The target was RNA polymerase subunit sigma-24 from Actinomycetes: MTPVPRQAGIVRDFKVALEAGDVEALVSLLDPGVTAIADGGGQVSTTLRPIEGAERGARSLLLLQDRLKDLTILERTINGQPGLIAQQDGVTVSVYAFEVAGDRITRIWAVRNPEKLRPWTTG

The starting antibody Fv, with heavy and light chains each numbered sequentially, was: VH: EVQLVQSGAEVKKPGASVKVSCKASGYTFTSYDIHWVRQAPGQGLEWIGGIYVRIGIPFYRRKFQGRVTMTADTSTSTVYMELSSLRSEDTAVYYCARFETKKAKLDYWGQGTLVTVSS VL: DVQVTQSPSSLSASVGDRVTITCRSSESLLDDLGDNILSWYLHKPGKAPQLLIYEADKLESGVPDRFSGSGSGTDFTLTISSLQPEDFATYYCQQTLKSPLTFGQGTKVEIK

Co-folded model of the target and the binder:
Amino acid sequence: MTPVPRQAGIVRDFKVALEAGDVEALVSLLDPGVTAIADGGGQVSTTLRPIEGAERGARSLLLLQDRLKDLTILERTINGQPGLIAQQDGVTVSVYAFEVAGDRITRIWAVRNPEKLRPWTTG
Amino acid sequence: EVQLVQSGAEVKKPGASVKVSCKASGYTFTSYDIHWVRQAPGQGLEWIGGIYVRIGIPFYRRKFQGRVTMTADTSTSTVYMELSSLRSEDTAVYYCARFETKKAKLDYWGQGTLVTVSS
Amino acid sequence: DVQVTQSPSSLSASVGDRVTITCRSSESLLDDLGDNILSWYLHKPGKAPQLLIYEADKLESGVPDRFSGSGSGTDFTLTISSLQPEDFATYYCQQTLKSPLTFGQGTKVEIK
Repeated sequence: MTPVPRQAGIVRDFKVALEAGDVEALVSLLDPGVTAIADGGGQVSTTLRPIEGAERGARSLLLLQDRLKDLTILERTINGQPGLIAQQDGVTVSVYAFEVAGDRITRIWAVRNPEKLRPWTTG
Repeated sequence: EVQLVQSGAEVKKPGASVKVSCKASGYTFTSYDIHWVRQAPGQGLEWIGGIYVRIGIPFYRRKFQGRVTMTADTSTSTVYMELSSLRSEDTAVYYCARFETKKAKLDYWGQGTLVTVSS
Repeated sequence: DVQVTQSPSSLSASVGDRVTITCRSSESLLDDLGDNILSWYLHKPGKAPQLLIYEADKLESGVPDRFSGSGSGTDFTLTISSLQPEDFATYYCQQTLKSPLTFGQGTKVEIK
């Protein structure tokens, strides 16, 4: 289990790489066997089966980022762990949660369901 | 041995709420998700939604959006489903089931909880 | 939403019979890795549903090998090679590729 301060640093690096559109930086933070779930929150069709692999995961997350322009990404505690939220005009529209082992991200949840998400929590 | 044990039968009036519990044992609780499925009398199985247990975030079928709340308590390995504004057509047996994400399967099921909504 | 439709709605059979149930999906259930994301369940009154088959043709651990699944894309079949007394039940297919995770309407297998 990765300590919370180290996990927060990895999440921050993920945020920076995501904002920069940097595929190589994203892949470097991901375990080769990483799984990513992208849940559209009922507003778009979603697949509950995870995307597997660092390259596929990184590219899929960047495609979603490109479609969601004018977002502010902020570091927040999600269910007691370091994570991210995306806000549009001060309204949380997406939550990113992470599972980390060592210095690599092993699972990602990218969830879009603002009615059912906590706006943010503090850890 | 994997087990999902649900709370007992409930009788409710229209307009009330019901909260059904699902206690998991025999596996690492946060490594799997929990989904809820119901069966009304004479009807087939109907998926209600689920919860990403590791992160505590639920997802619901649209028809239940606004009336259902799912939560997970990792300290007791228990998931809850609360259904509000009950109607007679909500009379059903409610099941929790463990969802294995990589294979996309509901492999272990609770025993079911009968919820009866009557005036 | 992905709709799945079973056929027949019910059937009568004797112990030892070969039983075939079909499930048709309104959309392909084939994922990016070439797996068909469809499950089959057995359900008896007063009991929890039991998973039989996942990924269209994979037998769940502990399920007798008289149960088998086949099909791809939109057309799927559950086969019971030799019906046993404990197999009289209602059978459901379920697609789990896309939310909402939809069940077929069920096929009741009754004793003849």

All structures and binding changes were computed predictions, and none was checked by measurement.

The first variant carried heavy I55L in CDR-H2 and was predicted to bind far worse than the starting design. Heavy Ile55 had rested against Ala97 and Trp109 on the target's strands. With leucine, the complex could not be modelled reliably, so there were no new contacts to compare. The two side chains are equal in size, which suggested that shape mattered here. The start remained the running best.

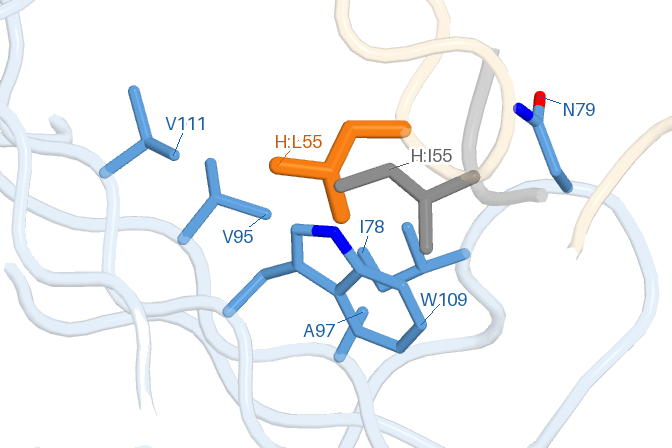
Heavy I55L near target Ala97, Trp109 and Val111, with the old side chain gray, the new one orange and target residues blue. Dashes in these pictures mark polar contacts in a single prediction; the text follows the consensus of the predictions, so the two can differ.

With light D35S in CDR-L1, the binder was predicted to hold the target about as tightly. Light Asp35 had formed a salt bridge with target Arg49, which serine scarcely reached. Light Asp31 and Glu55 also paired with that arginine and may have cushioned the loss. Elsewhere, heavy Thr30 gained a backbone hydrogen bond to target Arg107. Aspartate was retained.

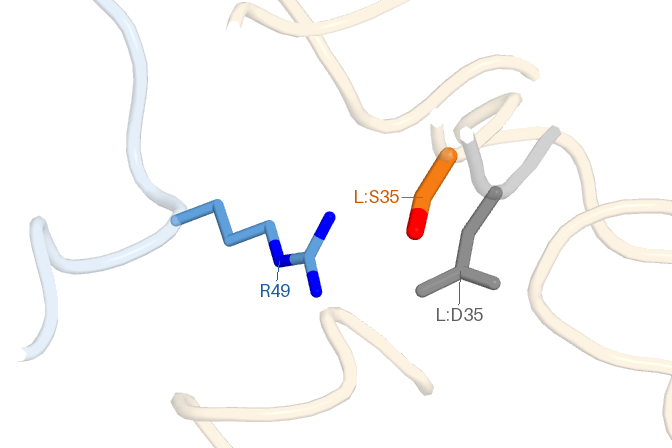
Light D35S beside target Arg49.

Versus the running best, the heavy R54K variant was probably the stronger binder, as computed. In CDR-H2, arginine had made a backbone hydrogen bond to target Asn79, a salt bridge with Glu99 and contact with Trp109. Lysine preserved these and also lay against Glu99, so its slimmer cationic tip may have fitted better. Heavy Thr30 gained the bond to target Arg107, while heavy Phe59 left target Leu48. This variant became the running best.

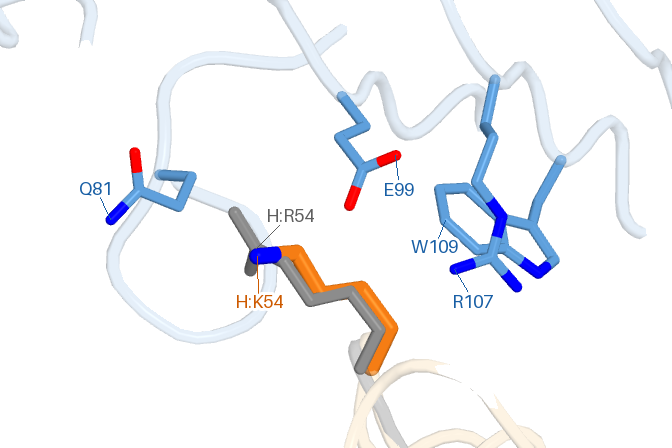
Heavy R54K with target Gln81, Glu99, Arg107 and Trp109.

In the presence of heavy I55L, now alongside heavy Lys54, predicted binding was greatly diminished. Isoleucine's packing against target Ala97 and Trp109 again gave way to a complex with no dependable arrangement. The changed neighbour had not made leucine acceptable, and isoleucine stayed.

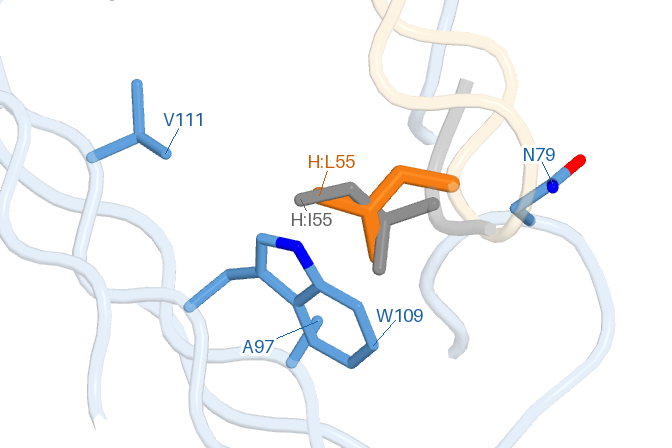
Heavy I55L near target Asn79, Ala97, Trp109 and Val111.

The predicted affinity conferred by heavy A104V exceeded that of the running best. This CDR-H3 alanine had made no lasting contact, whereas valine reached target Arg49, although light Ile37 lost its packing there. An arginine offers a hydrocarbon stem as well as a charge, and the larger nonpolar side chain plausibly took advantage of it. The replacement was carried forward.

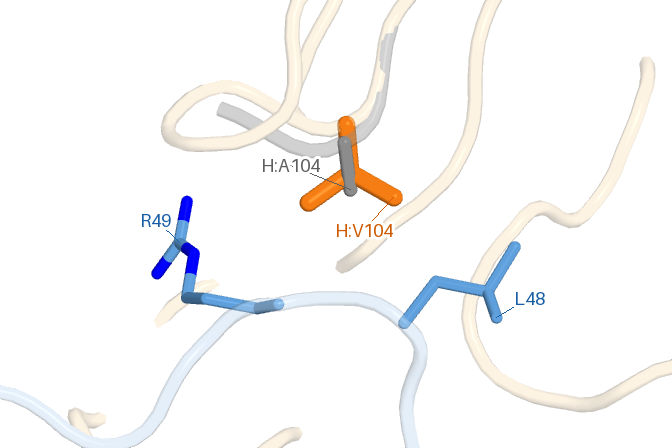
Heavy A104V beside target Leu48 and Arg49.

Versus the running best, light I37T with light S99T was predicted to bind better. In CDR-L1, position 37 only grazed target Arg49 before and after. In CDR-L3, Ser99 had by now only brushed target Val44 and Ser45. Threonine made backbone hydrogen bonds with target Ser45 and Thr46, bonded its hydroxyl to the Thr46 backbone and leaned on Leu48. Heavy Tyr52 and Phe59 also met Leu48, and light Lys98 met Ser45, while light Asp32 lost its salt bridge to target Arg56. Closer engagement of this target loop may have helped, but neither replacement was tested alone. Both were kept.

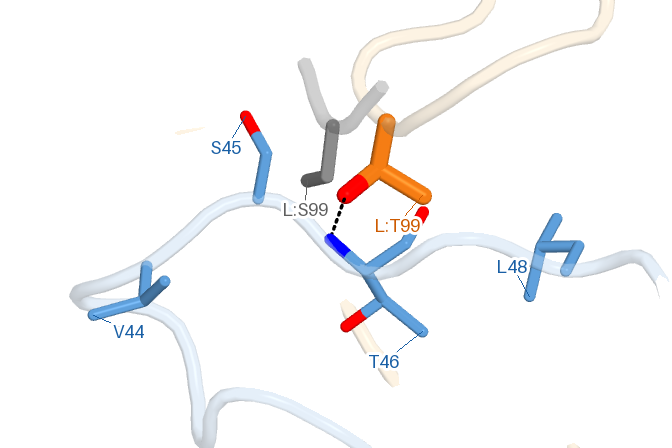
Light S99T with target Val44, Ser45, Thr46 and Leu48.

With light K98H and T99L, the modelled binder appeared to bind less tightly. Histidine exchanged lysine's packing against target Ser45 for a hydrogen bond. Leucine kept the backbone pairing with target Thr46 and lay against Thr46 and Leu48, but lost threonine's hydroxyl bond and its backbone bond to Ser45. Heavy Phe59 shifted from target Leu48 to Lys116. The decline could not be assigned to either replacement, and both were dropped.

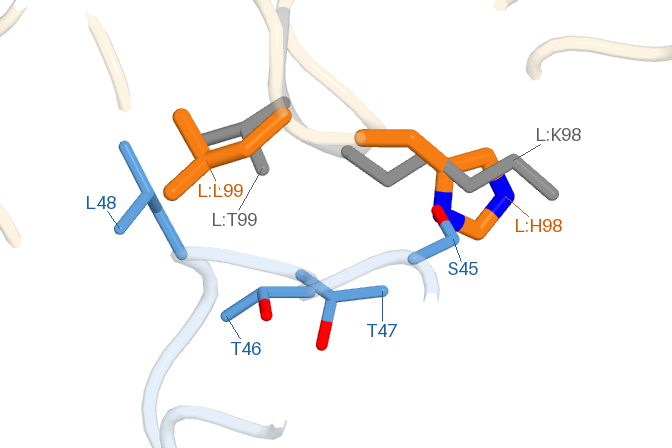
Light K98H and T99L along target Ser45, Thr46, Thr47 and Leu48.

Against the running best, the light L101A variant was predicted to be about as good a binder. Shortening this CDR-L3 leucine nearly removed its contact with target Leu48, and heavy Tyr52 and Phe59 lost theirs too. New backbone pairing between light Leu97 and target Leu48 may have compensated, along with contact between heavy Ile57 and target Lys116. Leucine stayed.

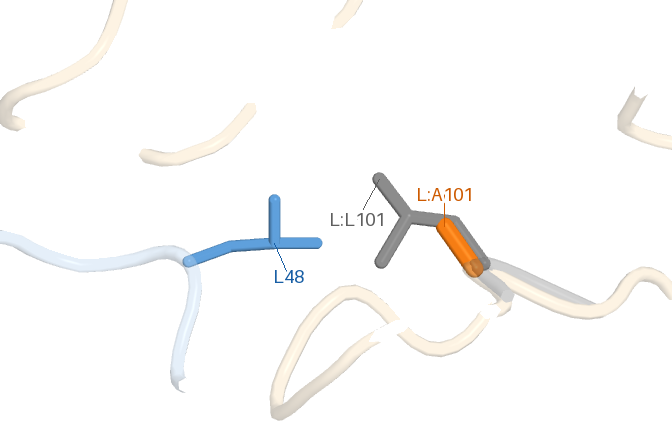
Light L101A beside target Leu48.

In the presence of heavy I55V, computed binding appeared diminished. Valine, branched like isoleucine but a carbon shorter, touched target Val95 and Val111 in place of Ala97 and Trp109. Its neighbours shifted too: heavy Tyr52 traded target Trp109 for Val111, and heavy Lys54 moved its packing from target Glu99 to Ala97. Isoleucine's full length seemed necessary to seat the loop, and it was retained.

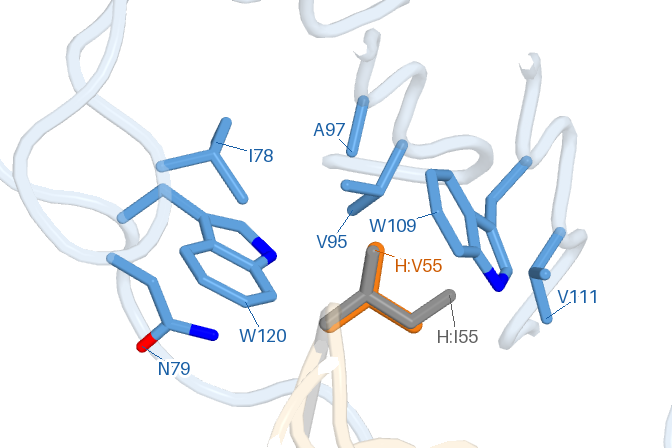
Heavy I55V, with the old binder laid onto the new pose, near target Val95, Ala97, Trp109 and Val111.

The affinity predicted for heavy G56L trailed that of the running best. This CDR-H2 glycine had hardly touched target Asn79, and leucine packed against it. Heavy Arg62 also bonded to the backbone of target Gln43, and heavy Thr101 reached target Pro50. These gains did not explain the decline, though the loop may have needed glycine's backbone freedom. Glycine stayed.

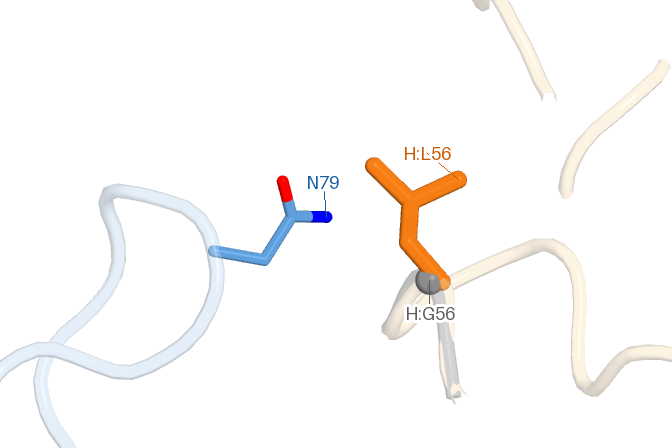
Heavy G56L beside target Asn79.

Versus the running best, heavy I55S was predicted to bind far worse. Serine still touched target Trp109 and made a backbone hydrogen bond to Asn79, but lost Ala97. Light Thr99 also lost its hydroxyl bond to target Thr46. New contacts from heavy Pro58 to target Trp120 and heavy Thr101 to target Pro50 were not enough. A small polar residue presumably covered the hydrophobic patch poorly, and the variant was set aside.

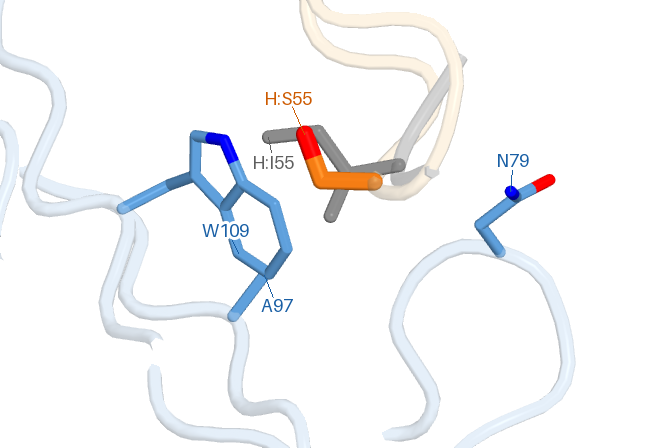
Heavy I55S with target Asn79, Ala97 and Trp109.

With light K98T, the binder was expected to bind about as tightly as before. Lysine had rested on target Ser45, while threonine rested on Thr46 and Thr47. Moving the contact along the same loop seemed an even exchange, and the running best was unchanged.

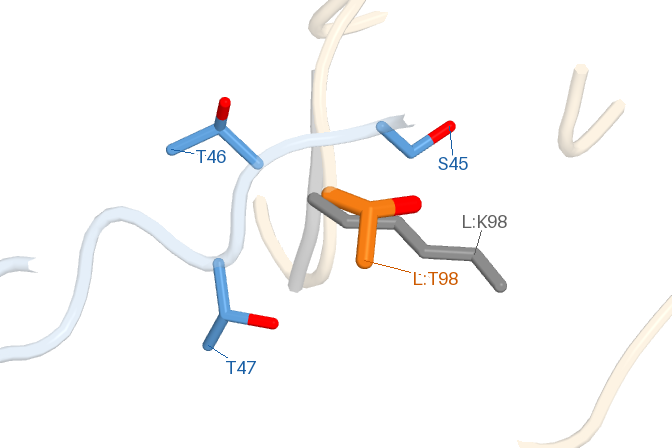
Light K98T beside target Ser45, Thr46 and Thr47.

Compared with the running best, the heavy T30E variant was modelled as a roughly equal binder. Both residues at this CDR-H1 position bonded to target Arg107 through their backbone, which probably explained why the side chain mattered little. Threonine was kept.

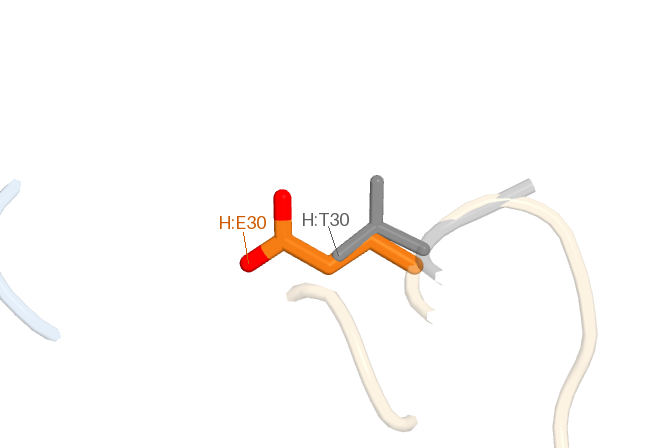
Heavy T30E, with no target residue close enough to be drawn.

In the presence of light T99Q, predicted binding was enhanced. Yet glutamine gave up threonine's hydrogen bonds to target Ser45 and Thr46 and only skimmed Asp39, Leu48 and Lys116. Heavy Tyr52 and Phe59 lost their packing against target Leu48, as did light Lys98 against Ser45. In exchange, heavy Thr101 settled against target Ile37 and Pro50, and light Leu97 against target Thr47. Glutamine's own contacts did not explain the gain, which may have come from this wider rearrangement. The variant became the running best.

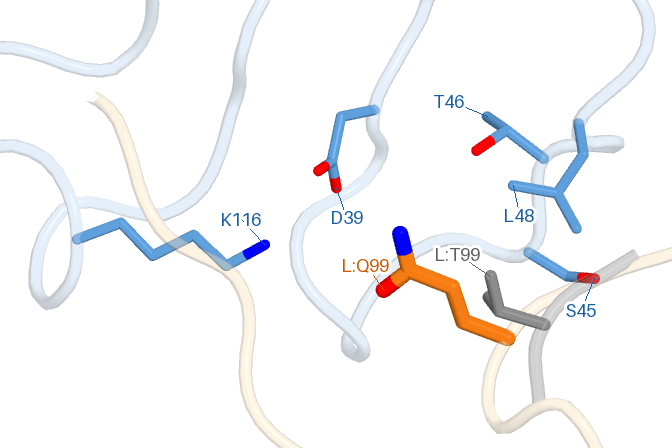
Light T99Q among target Asp39, Ser45, Thr46, Leu48 and Lys116.

The computed affinity conferred by heavy S31D and T101I roughly equalled that of the running best. In CDR-H1, aspartate turned a faint contact with target Arg107 into a salt bridge. In CDR-H3, isoleucine covered target Ile37 and Pro50 as threonine had, and heavy Lys102 gained a salt bridge to target Glu52. The cost of stripping water from the charges may have offset their pairing. Neither replacement was adopted.

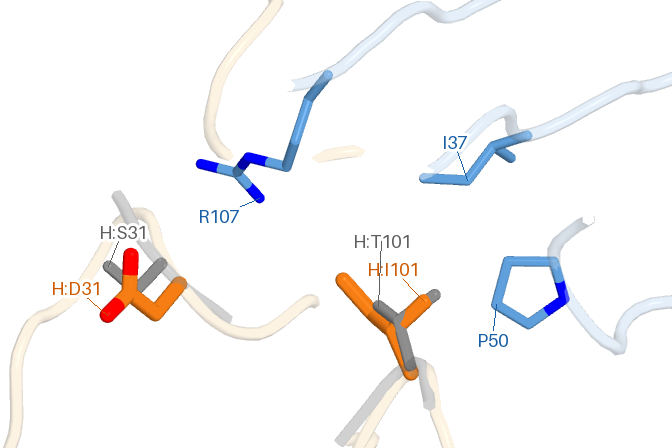
Heavy S31D and T101I with target Ile37, Pro50 and Arg107.

Versus the running best, heavy T101V was predicted to bind about equally well. Valine resembles threonine in shape and likewise lay against target Ile37 and Pro50, suggesting that the hydroxyl contributed little. Threonine remained.

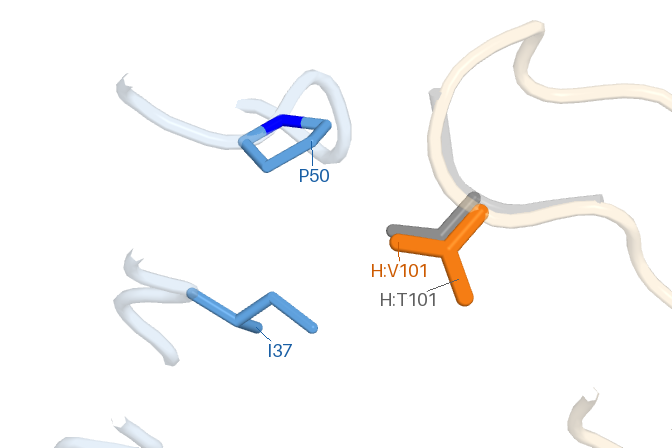
Heavy T101V beside target Ile37 and Pro50.

The overall best design carried heavy R54K and A104V with light I37T and S99Q, the latter reached by way of threonine. It was predicted to bind far better than the start, with a confidently modelled interface.

Its sequence was: VH: EVQLVQSGAEVKKPGASVKVSCKASGYTFTSYDIHWVRQAPGQGLEWIGGIYVKIGIPFYRRKFQGRVTMTADTSTSTVYMELSSLRSEDTAVYYCARFETKKVKLDYWGQGTLVTVSS VL: DVQVTQSPSSLSASVGDRVTITCRSSESLLDDLGDNTLSWYLHKPGKAPQLLIYEADKLESGVPDRFSGSGSGTDFTLTISSLQPEDFATYYCQQTLKQPLTFGQGTKVEIK

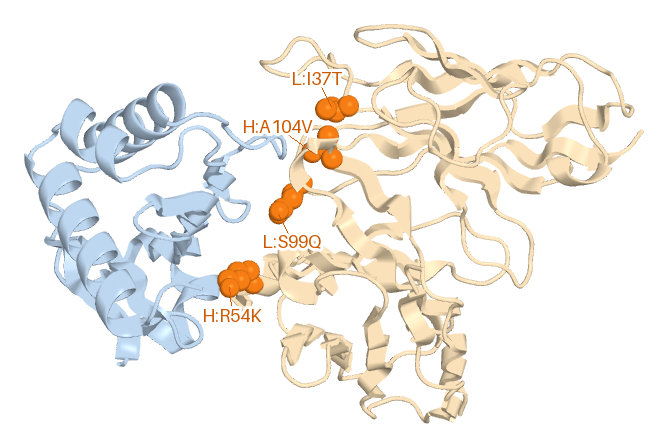
The whole final complex, with the target pale blue, the binder pale orange and side chains that differ from the start as orange spheres.

Taken together, the predictions favored a binder that covered the target's strands with CDR-H2. Heavy Ile55 against target Ala97 and Trp109 was the clearest preference, since leucine, valine and serine all fared worse. Around it, aromatic heavy Tyr52 met target Ile37, Asp39 and Trp109, and nonpolar heavy Ile57 met target Val111 and Trp120. Lysine was preferred to arginine at heavy 54, and glycine to leucine at heavy 56.

On the target loop bearing Leu48 and Arg49, the favored design surrounded the arginine with acidic light Asp31, Asp35 and Glu55, and supplied nonpolar packing from heavy Phe99 and Val104. Glutamine was preferred at light 99, for reasons its contacts left unclear. Heavy 30, 31 and 101 and light 35, 98 and 101 tolerated the replacements tried. The predictions argued against reshaping heavy Ile55, placing a bulky leucine at heavy 56, combining light His98 with Leu99, or assuming that an added salt bridge would strengthen binding.